A nanobody against ribosome-associated protein Y from Gallaecimonas

The surface this nanobody covers is a patch where two helices meet a pair of strands and the neighbouring loops. It belongs to ribosome-associated protein Y from Gallaecimonas, and it mixes hydrophobic side chains with polar and charged ones. All structures and outcomes here are computer predictions, with nothing measured in an experiment.

Target sequence: MRIDITSRTQPVTAALEAQIHKQLGKLERFDVPFINPKLIIDRDGMAVVMEATIGLPNGDLVAKARDMDGYAALGALTQKLQRQLKTYLHKPNAHRSARTTRAQALIPASDAA

Starting nanobody: QVQLQESGGGLEQPGGSLRLSCATSGVYGFIDGRGWYRQAPGKQRELVATFSGDGDTNYADFVEGRFTISRDNAKNTVYLQMNGLRPEDTAVYYCHAEILLFDEIEPQDYWGQGTQVTVSS

A model of the two together, with the target as the first chain:
């Protein structure tokens, strides 16, 4: 996954970039086309702040995480993105979900008749 | 500037307990590992307990289940709970961290100044 990494406080080193690619690369196992993945790294005092925006076909992933340790911030960010990605992939079609819910409601009503 | 500050050392009786703390400050980066080492007079520094970046722990054999390493990530602090203390545990205990600062090209090792633990014989 090609990621556009920007730091607000310093240039992005090869070592920093490698760690980010290693952790965010875990999202590639879902086999989804990622569109213009972007990561912004900032600091709040000594805390590491990370924000990611990843485009999807008909959607996007947006997450932010903060921790005193960069690994913890990046891990939390990755888990938030993964949760959103799982929801995107397994979310019932809105029109299909509405039909399924109504069908289930009608089944109990037929028993009442 | 990275600083590791140990506290919690002191004098204890055999069978007693101490809790060591190591606060880390000045880190804007990745902490790849943390741990405790000790050095008794006339001996080489030896590993006591470590955390990996993944959270896996490792203990030296002489610990024999008596010591527990733990952490509070919000405070960037690592602890060593020492139970069942023996006179042979007498040493200076050093906090260690392996840290990749975001402005560095490779991880570096950082050490605290040490805290004395003395267990009376």
């Amino acid at each position: 996954m090609r990621i556009d990494i920007t730091s607000r406080t310093q240039p992005v080193t090869a070592a920093l970039e490698a760690q980010i690619h290693k952790q965010l690369g875990k999202l590639e196992r879902f086999d989804v086309p990622f569109i213009n993945p972007k990561l912004i790294i900032d600091r709040d005092g000594m805390a590491v702040v990370m924000e990611a925006t990843i485009g999807l076909p008909n959607g996007d992933l947006v997450a932010k995480a903060r921790d005193m340790d960069g690994y913890a911030a990046l891990g939390a960010l990755t888990q938030k993105l993964q949760r959103q990605l799982k929801t995107y992939l397994h979310k019932p079609n809105a029109h299909r979900s509405a039909r399924t819910t109504r069908a289930q409601a009608l089944i109990p009503a037929s028993d009442a008749a | 500037q990275v600083q590791l500050q140990e506290s919690g050392g002191g004098l204890e009786q055999p069978g007693g307990s101490l809790r060591l703390s190591c606060a880390t400050s000045g880190v804007y980066g990745f902490i790849d590992g943390r741990g405790w080492y000790r050095q008794a007079p006339g001996k080489q520094r030896e590993l006591v307990a470590t955390f990996s970046g993944d959270g896996d722990t490792n203990y030296a054999d002489f610990v024999e289940g008596r010591f527990t390493i733990s952490r509070d990530n919000a405070k960037n602090t690592v602890y060593l709970q020492m139970n069942g203390l023996r006179p042979e545990d007498t040493a200076v205990y050093y906090c260690h961290a392996e840290i990749l600062l975001f402005d560095e090209i490779e991880p570096q090792d950082y050490w605290g100044q040490g805290t004395q633990v003395t267990v009376s014989s």

Residues are numbered sequentially along each chain, without an antibody numbering scheme. At the start, the binder's first recognition loop, CDR1, lays Tyr28 against the target's strands and Phe30 mainly against its helices, while Gly29 and Ile31 hydrogen-bond through their backbones. Leu100 and Phe102 reach the target from CDR3. Each variant is made from the best design so far and compared with it.

Variant 1. With glutamate 104 changed to arginine, this binder is predicted to grip the target better. In CDR3, Glu104 only grazes the target's Thr13 and Ala15, whereas Arg104 forms a backbone hydrogen bond with Thr13. No salt bridge appears despite the charge reversal, so the benefit may come from how the loop settles. The change is kept.

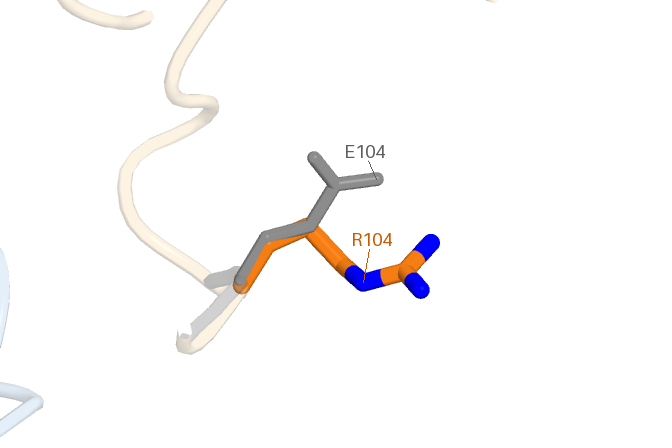
Glutamate 104 to arginine, with the old side chain gray and the new one orange; target residues, blue in these close-ups, are too distant to be drawn here. Dashes in these pictures mark polar contacts in a single prediction; the text follows the consensus of the predictions, so the two can differ.

Variant 2. Binding after changing tyrosine 28 to glutamine and phenylalanine 30 to arginine is predicted to be far weaker. The binder's Tyr28 rests against the target's Gln10, Asp42, Arg43, Met46, Ala47 and Val48, and Phe30 sits among Leu16, Gln19, Met50, Gly70, Tyr71 and Leu74. With both rings replaced, the binder cannot be placed reliably. Flexible polar chains probably cover these partly greasy surfaces poorly, though the two effects cannot be separated. Neither change is kept.

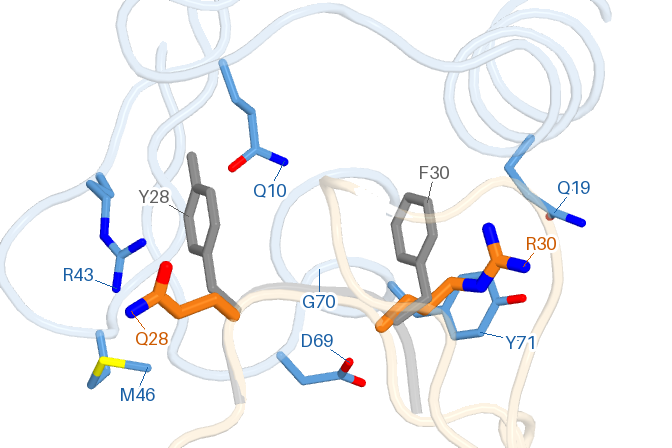
Tyrosine 28 to glutamine and phenylalanine 30 to arginine, overlaid on the earlier pose near the target's Gln10, Gln19, Arg43 and Tyr71.

Variant 3. For the tyrosine 28 to lysine variant, the predicted strength of binding shrinks sharply. Altering this CDR1 position alone is enough to leave the binding arrangement uncertain. Lysine lacks the flat face that tyrosine presents to the target's strands, and it would bring a positive charge near the target's Arg43. Either could contribute. Tyr28 stays.

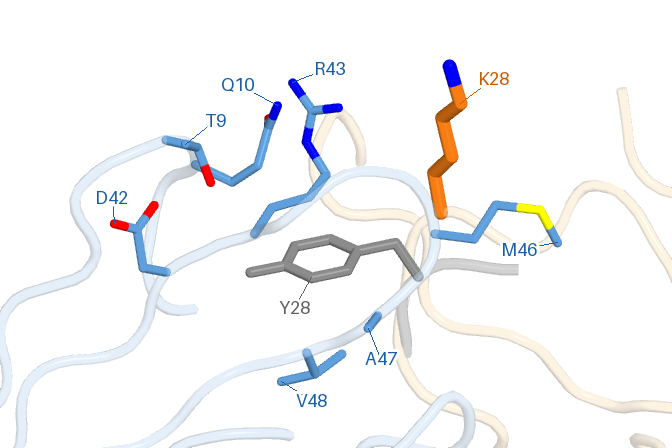
Tyrosine 28 to lysine, with the target's Gln10, Asp42, Arg43 and Val48.

Variant 4. Within the binder, changing glycine 26 to histidine and leucine 100 to isoleucine greatly decreases its predicted affinity for the target. Gly26 in CDR1 only brushes the target's Met46, and Leu100 in CDR3 leans on Ala15. The variant has no dependable placement, and those modest contacts do not explain why. Losing a flexible glycine or adding a branch next to the backbone could distort a loop, but neither can be singled out. Both changes are dropped.

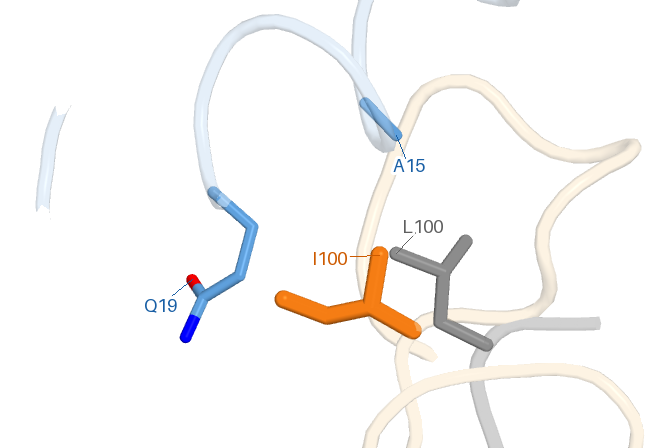
Leucine 100 to isoleucine, with the target's Ala15 and Gln19.

Variant 5. Following the change of aspartate 32 to asparagine, this binder is expected to bind the target more tightly. Asp32 in CDR1 touches and hydrogen-bonds to the target's Tyr71. Asn32 still rests against that ring but bonds to Gln19 instead, and the binder's Phe30 gains contact with the target's Ile20. A neutral amide can both donate and accept hydrogen bonds, and is probably easier to bury here than a charge. Asn32 is carried forward.

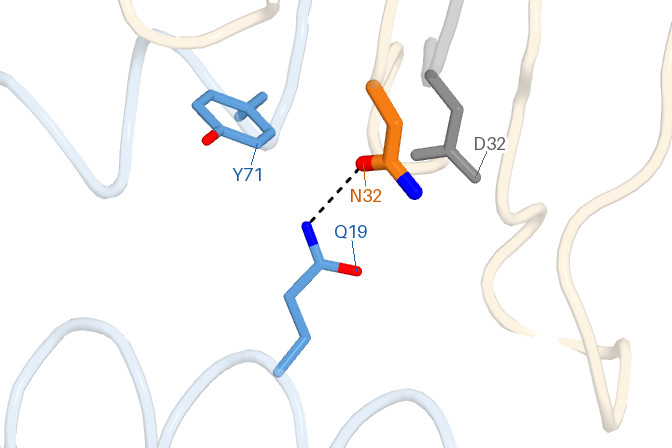
Aspartate 32 to asparagine, with the target's Gln19 and Tyr71.

Variant 6. With tyrosine 28 changed to valine, the binder's predicted grip is far worse. Tyr28 hydrogen-bonds to the target's Thr9 and the backbone of Asp42, and lies against Gln10, Arg43 and Val48. The shorter Val28 meets only Arg43, Met46 and Ala47. The binder shifts, and its Phe30 leaves the target's Gln19, Ile20 and Leu74. New interactions, including a salt bridge from the binder's Asp54 to the target's Lys22, do not compensate. Hydrophobicity alone seems insufficient at position 28, and valine is discarded.

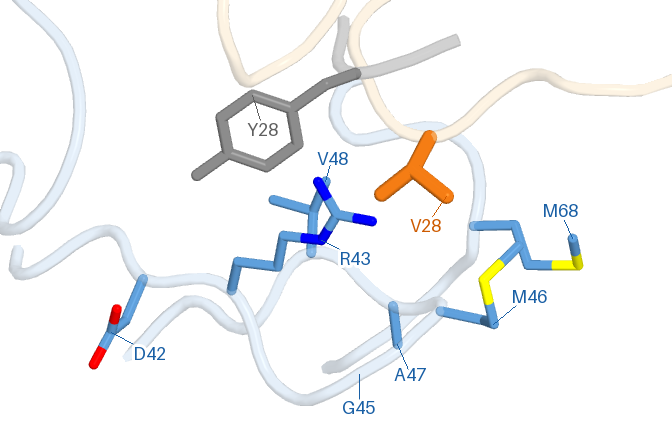
Tyrosine 28 to valine, with the target's Arg43, Met46, Ala47 and Val48.

Variant 7. Binding after changing leucine 100 to aspartate is computed to be much weaker. Leucine offers the target's Ala15 a nonpolar partner, and with aspartate there the complex has no trustworthy arrangement. A carboxylate would give up water and get little back from alanine's methyl group. Leu100 may also help shape CDR3, and it is retained.

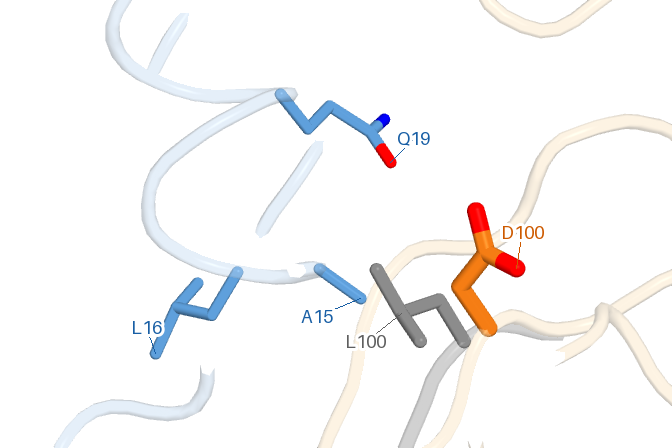
Leucine 100 to aspartate, overlaid on the earlier pose beside the target's Ala15, Leu16 and Gln19.

Variant 8. For the variant with glycine 53 to histidine and aspartate 54 to glutamate, the predicted strength of binding grows. In CDR2, Gly53 hardly reaches the target's Tyr71, while Asp54 touches it and forms a hydrogen bond. Now His53 lies against Tyr71, plausibly a good pairing of rings, and Glu54 has no lasting target contact. The binder's Asn32 switches its hydrogen bond from Gln19 to Tyr71, and Phe30 lets go of Ile20. This comparison cannot divide the credit, and both changes are kept.

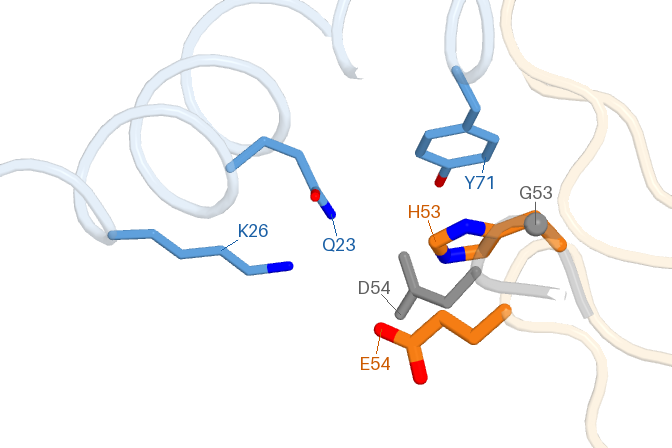
Glycine 53 to histidine and aspartate 54 to glutamate, with the target's Gln23, Lys26 and Tyr71.

Variant 9. Within the binder, changing glutamate 54 to aspartate leaves its predicted affinity about the same. With His53 present, neither acid holds a steady contact with the target. Because this restores the original residue at no clear cost, histidine is the likely source of the previous gain. The best design so far keeps Glu54.

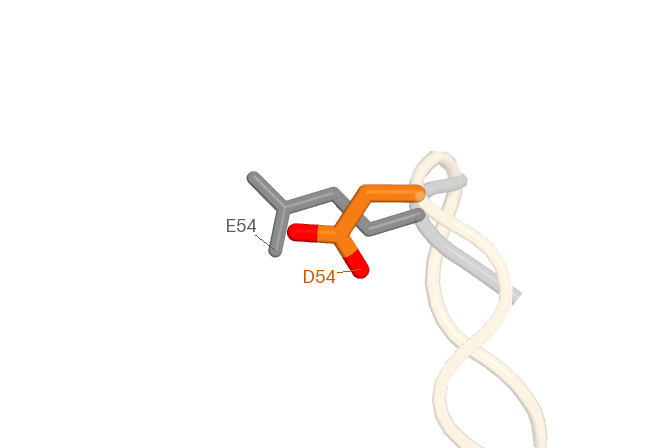
Glutamate 54 to aspartate, with no target residue near enough to draw.

Variant 10. Following the change of isoleucine 31 to proline, this binder is expected to bind far less tightly. Ile31 in CDR1 rests against the target's Asp69 and hydrogen-bonds to it through the backbone. Pro31 touches Asp69 and Tyr71 but loses the bond, and the binder's Tyr28 parts from the target's Ala47. Proline has no backbone NH to donate and restricts the loop's shape, which probably accounts for the loss. Ile31 remains.

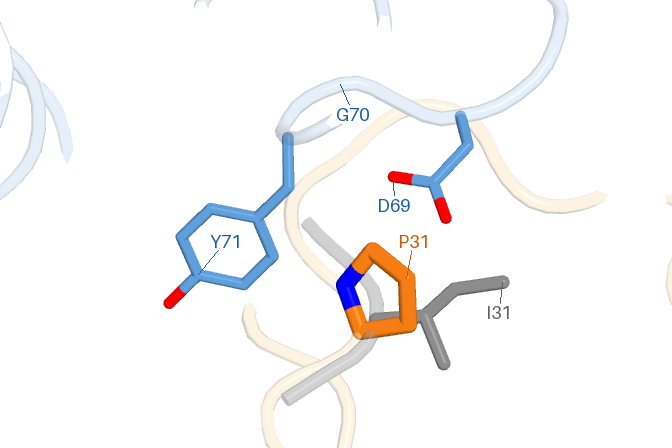
Isoleucine 31 to proline, with the target's Asp69, Gly70 and Tyr71.

Variant 11. With valine 27 changed to isoleucine and isoleucine 105 to glutamate, this binder is predicted to grip the target better. Position 27 in CDR1 skims the target's Met46 and Met68 both before and after. In CDR3, Ile105 scarcely meets Ala15, whereas Glu105 settles against Thr13. The binder's Tyr28 meanwhile loses Met46 and Ala47. A polar residue may suit the edge of the interface near Thr13, but neither change is tested alone. Both go forward.

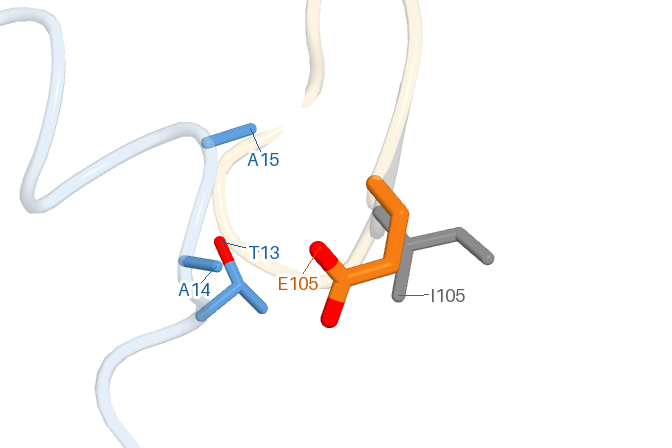
Isoleucine 105 to glutamate, with the target's Thr13, Ala14 and Ala15.

Variant 12. Binding after changing tyrosine 28 to phenylalanine and phenylalanine 102 to leucine is predicted to be far weaker. Phe28 stays against the target's Asp42, Arg43 and Val48, but loses the contact with Gln10 and the hydrogen bond to Asp42. In CDR3, Phe102 spans the target's Leu16 and Val48 and makes a backbone hydrogen bond to Gln10, of which Leu102 keeps only the Leu16 contact. The binder's Asp103 newly touches Gln10, evidently too little to make up the difference. The pair is set aside.

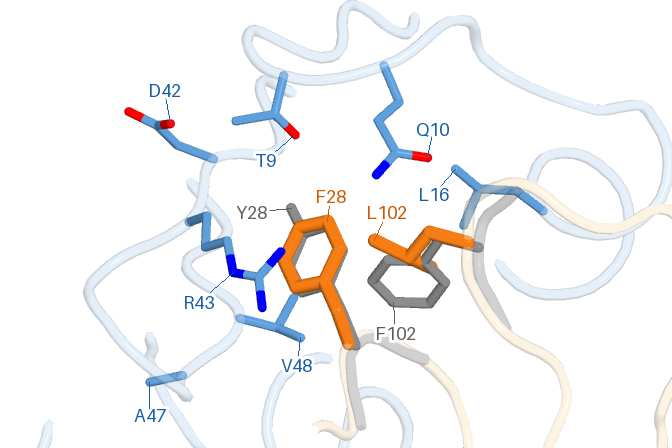
Tyrosine 28 to phenylalanine and phenylalanine 102 to leucine, with the target's Gln10, Leu16, Arg43 and Val48.

Variant 13. For the tyrosine 28 to phenylalanine variant alone, the predicted strength of binding persists at about the same level. The ring still covers the target's Gln10, Asp42, Arg43 and Val48, so the hydroxyl and its bond to Asp42 appear dispensable. The binder's Phe102 gains contact with Ile41 and a backbone bond to Thr13, while Arg104 loses its own. This points to Leu102 as the main problem in the preceding pair. With no clear gain, Tyr28 stays.

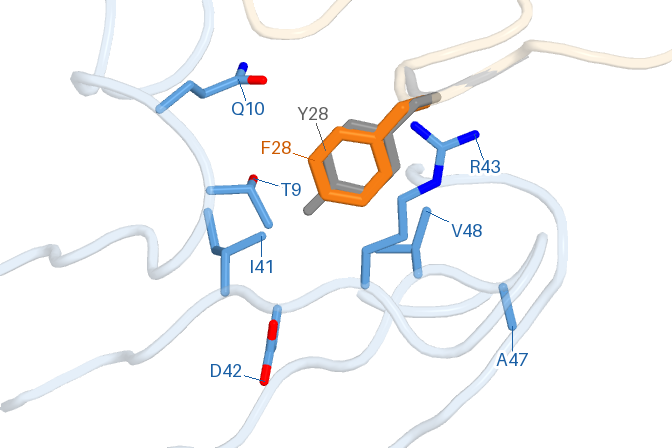
Tyrosine 28 to phenylalanine, with the target's Gln10, Asp42, Arg43 and Val48.

Variant 14. Within the binder, changing isoleucine 31 to leucine decreases its predicted affinity. Leu31 preserves the backbone hydrogen bond to the target's Asp69 but no longer nestles against that residue. These side chains are isomers, so the position of the branch appears to matter. The smaller loss than with proline fits the survival of the bond. Isoleucine is retained.

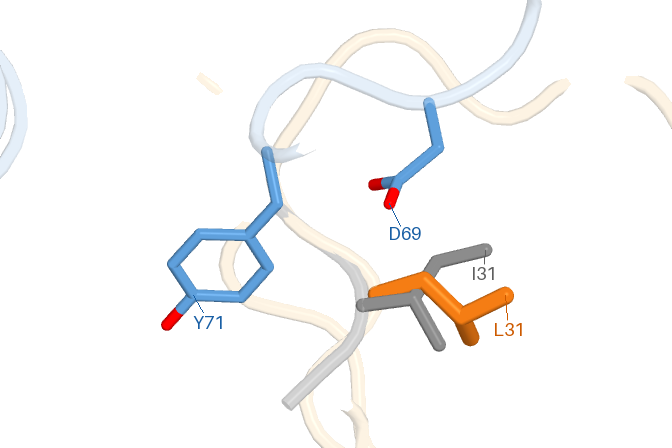
Isoleucine 31 to leucine, with the target's Asp69 and Tyr71.

Variant 15. Following the changes of tyrosine 28 to tryptophan and phenylalanine 30 to leucine, this binder is expected to bind less tightly. Trp28 spreads onto the target's Ile41, Met46 and Ala47, but gives up Gln10 and the hydrogen bond to Asp42. Leu30 keeps Gln19, Gly70 and Tyr71 while falling short of Leu16 and Leu74. An underfilled hydrophobic site is a plausible cause, although tryptophan may share the blame. Neither is adopted.

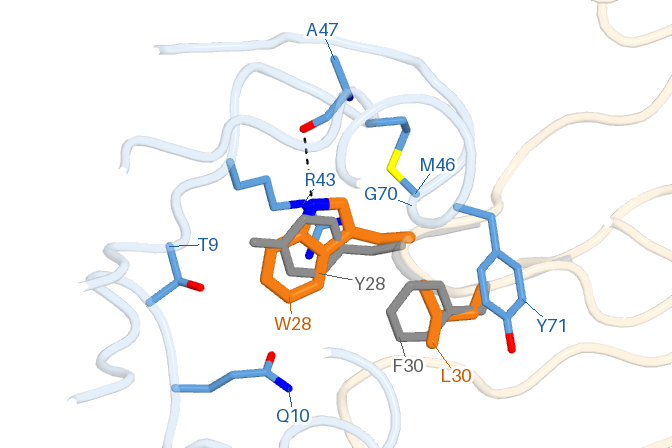
Tyrosine 28 to tryptophan and phenylalanine 30 to leucine, with the target's Gln10, Arg43, Met46 and Tyr71.

Variant 16. With glycine 29 changed to serine, the binder's predicted grip is much worse. The backbone-to-backbone hydrogen bond with the target's Gly70 survives, and the only contact lost is that of the binder's Ile31 against Asp69. That hardly explains so large a drop. CDR1 may need a backbone shape or close approach that glycine allows most easily. Gly29 is kept.

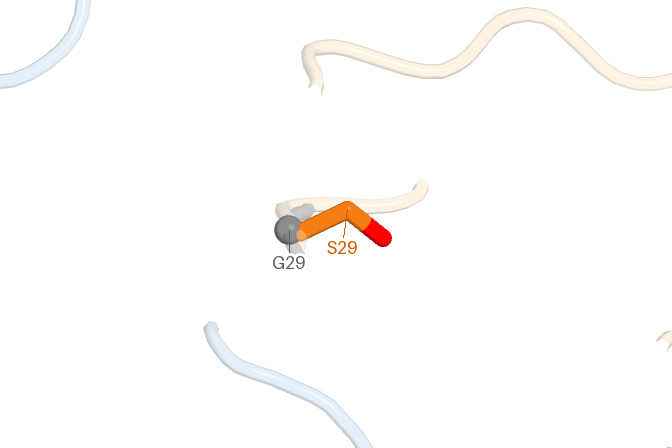
Glycine 29 to serine, with no target residue close enough to be shown.

Variant 17. Binding after changing glycine 29 to asparagine is predicted to be far weaker. The bond to the target's Gly70 again holds, but the binder shifts. Its Tyr28 leaves Asp42 and Arg43 for Met68 and Asp69, and its Phe30 picks up Met50. Together with serine, this suggests there is little tolerance for a side chain between the binder's two aromatic residues. The change is rejected.

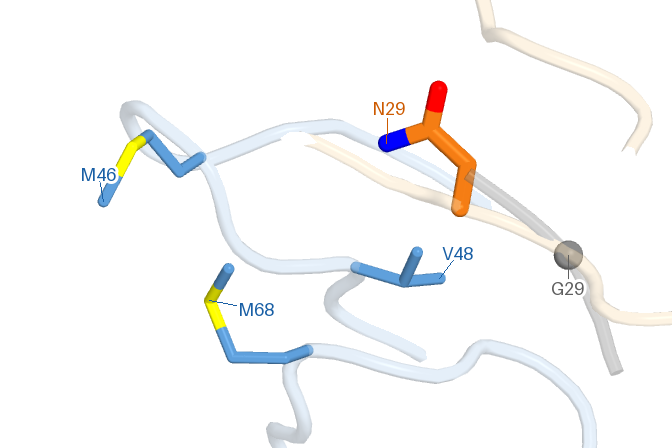
Glycine 29 to asparagine, with the target's Met46, Val48 and Met68.

Variant 18. For the phenylalanine 102 to proline variant, the predicted strength of binding shrinks greatly. Pro102 touches the target's Gln10 but loses the backbone hydrogen bond to it, along with the Leu16 and Val48 contacts. The binder's Tyr28 also comes away from Asp42 and Val48, though Phe30 gains Met50. As with leucine, the smaller residue seems unable to bridge helix and strand. Phe102 stays.

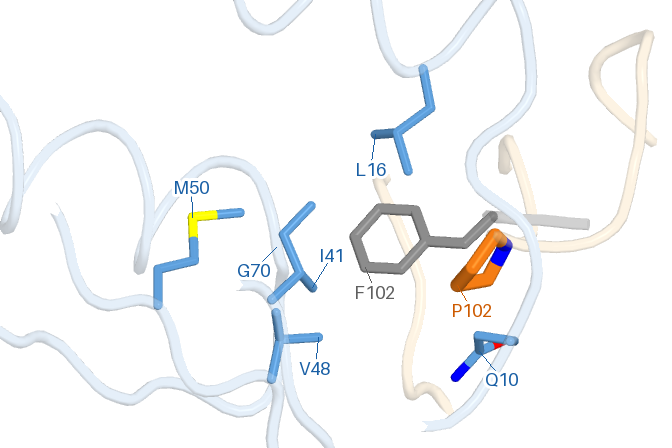
Phenylalanine 102 to proline, with the target's Gln10, Leu16 and Val48.

The best design overall is variant 11, which carries Ile27, Asn32, His53, Glu54, Arg104 and Glu105. Its interface is modelled with confidence, and it is predicted to bind far better than the starting nanobody.

Final sequence: QVQLQESGGGLEQPGGSLRLSCATSGIYGFINGRGWYRQAPGKQRELVATFSHEGDTNYADFVEGRFTISRDNAKNTVYLQMNGLRPEDTAVYYCHAEILLFDREEPQDYWGQGTQVTVSS

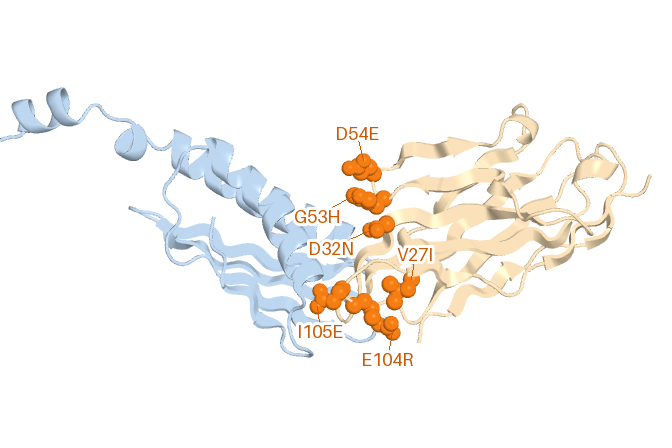
The final complex, with the target pale blue, the binder pale orange and the side chains that differ from the start as orange spheres.

For this target, the predictions favor an aromatic core in the binder. Position 28 takes tyrosine or phenylalanine against the target's Arg43 and Val48, and phenylalanine at 102 bridges the target's Leu16 and Val48. Phenylalanine at 30 reaches the target's Leu16 and Leu74, although it is only ever replaced alongside another change. Glycine at 29 and isoleucine at 31 hold the backbone bonds to the target's Gly70 and Asp69, and leucine at 100 covers its Ala15.

The predicted gains lie around that core: neutral Asn32 and aromatic His53 beside the target's Tyr71, and Arg104 near its Thr13. Glu105 and Ile27 are supported only as a pair, and either acid serves at 54. The predictions argue against lysine or valine at 28, adding a side chain at 29, proline or leucine at 31 or 102, and aspartate at 100.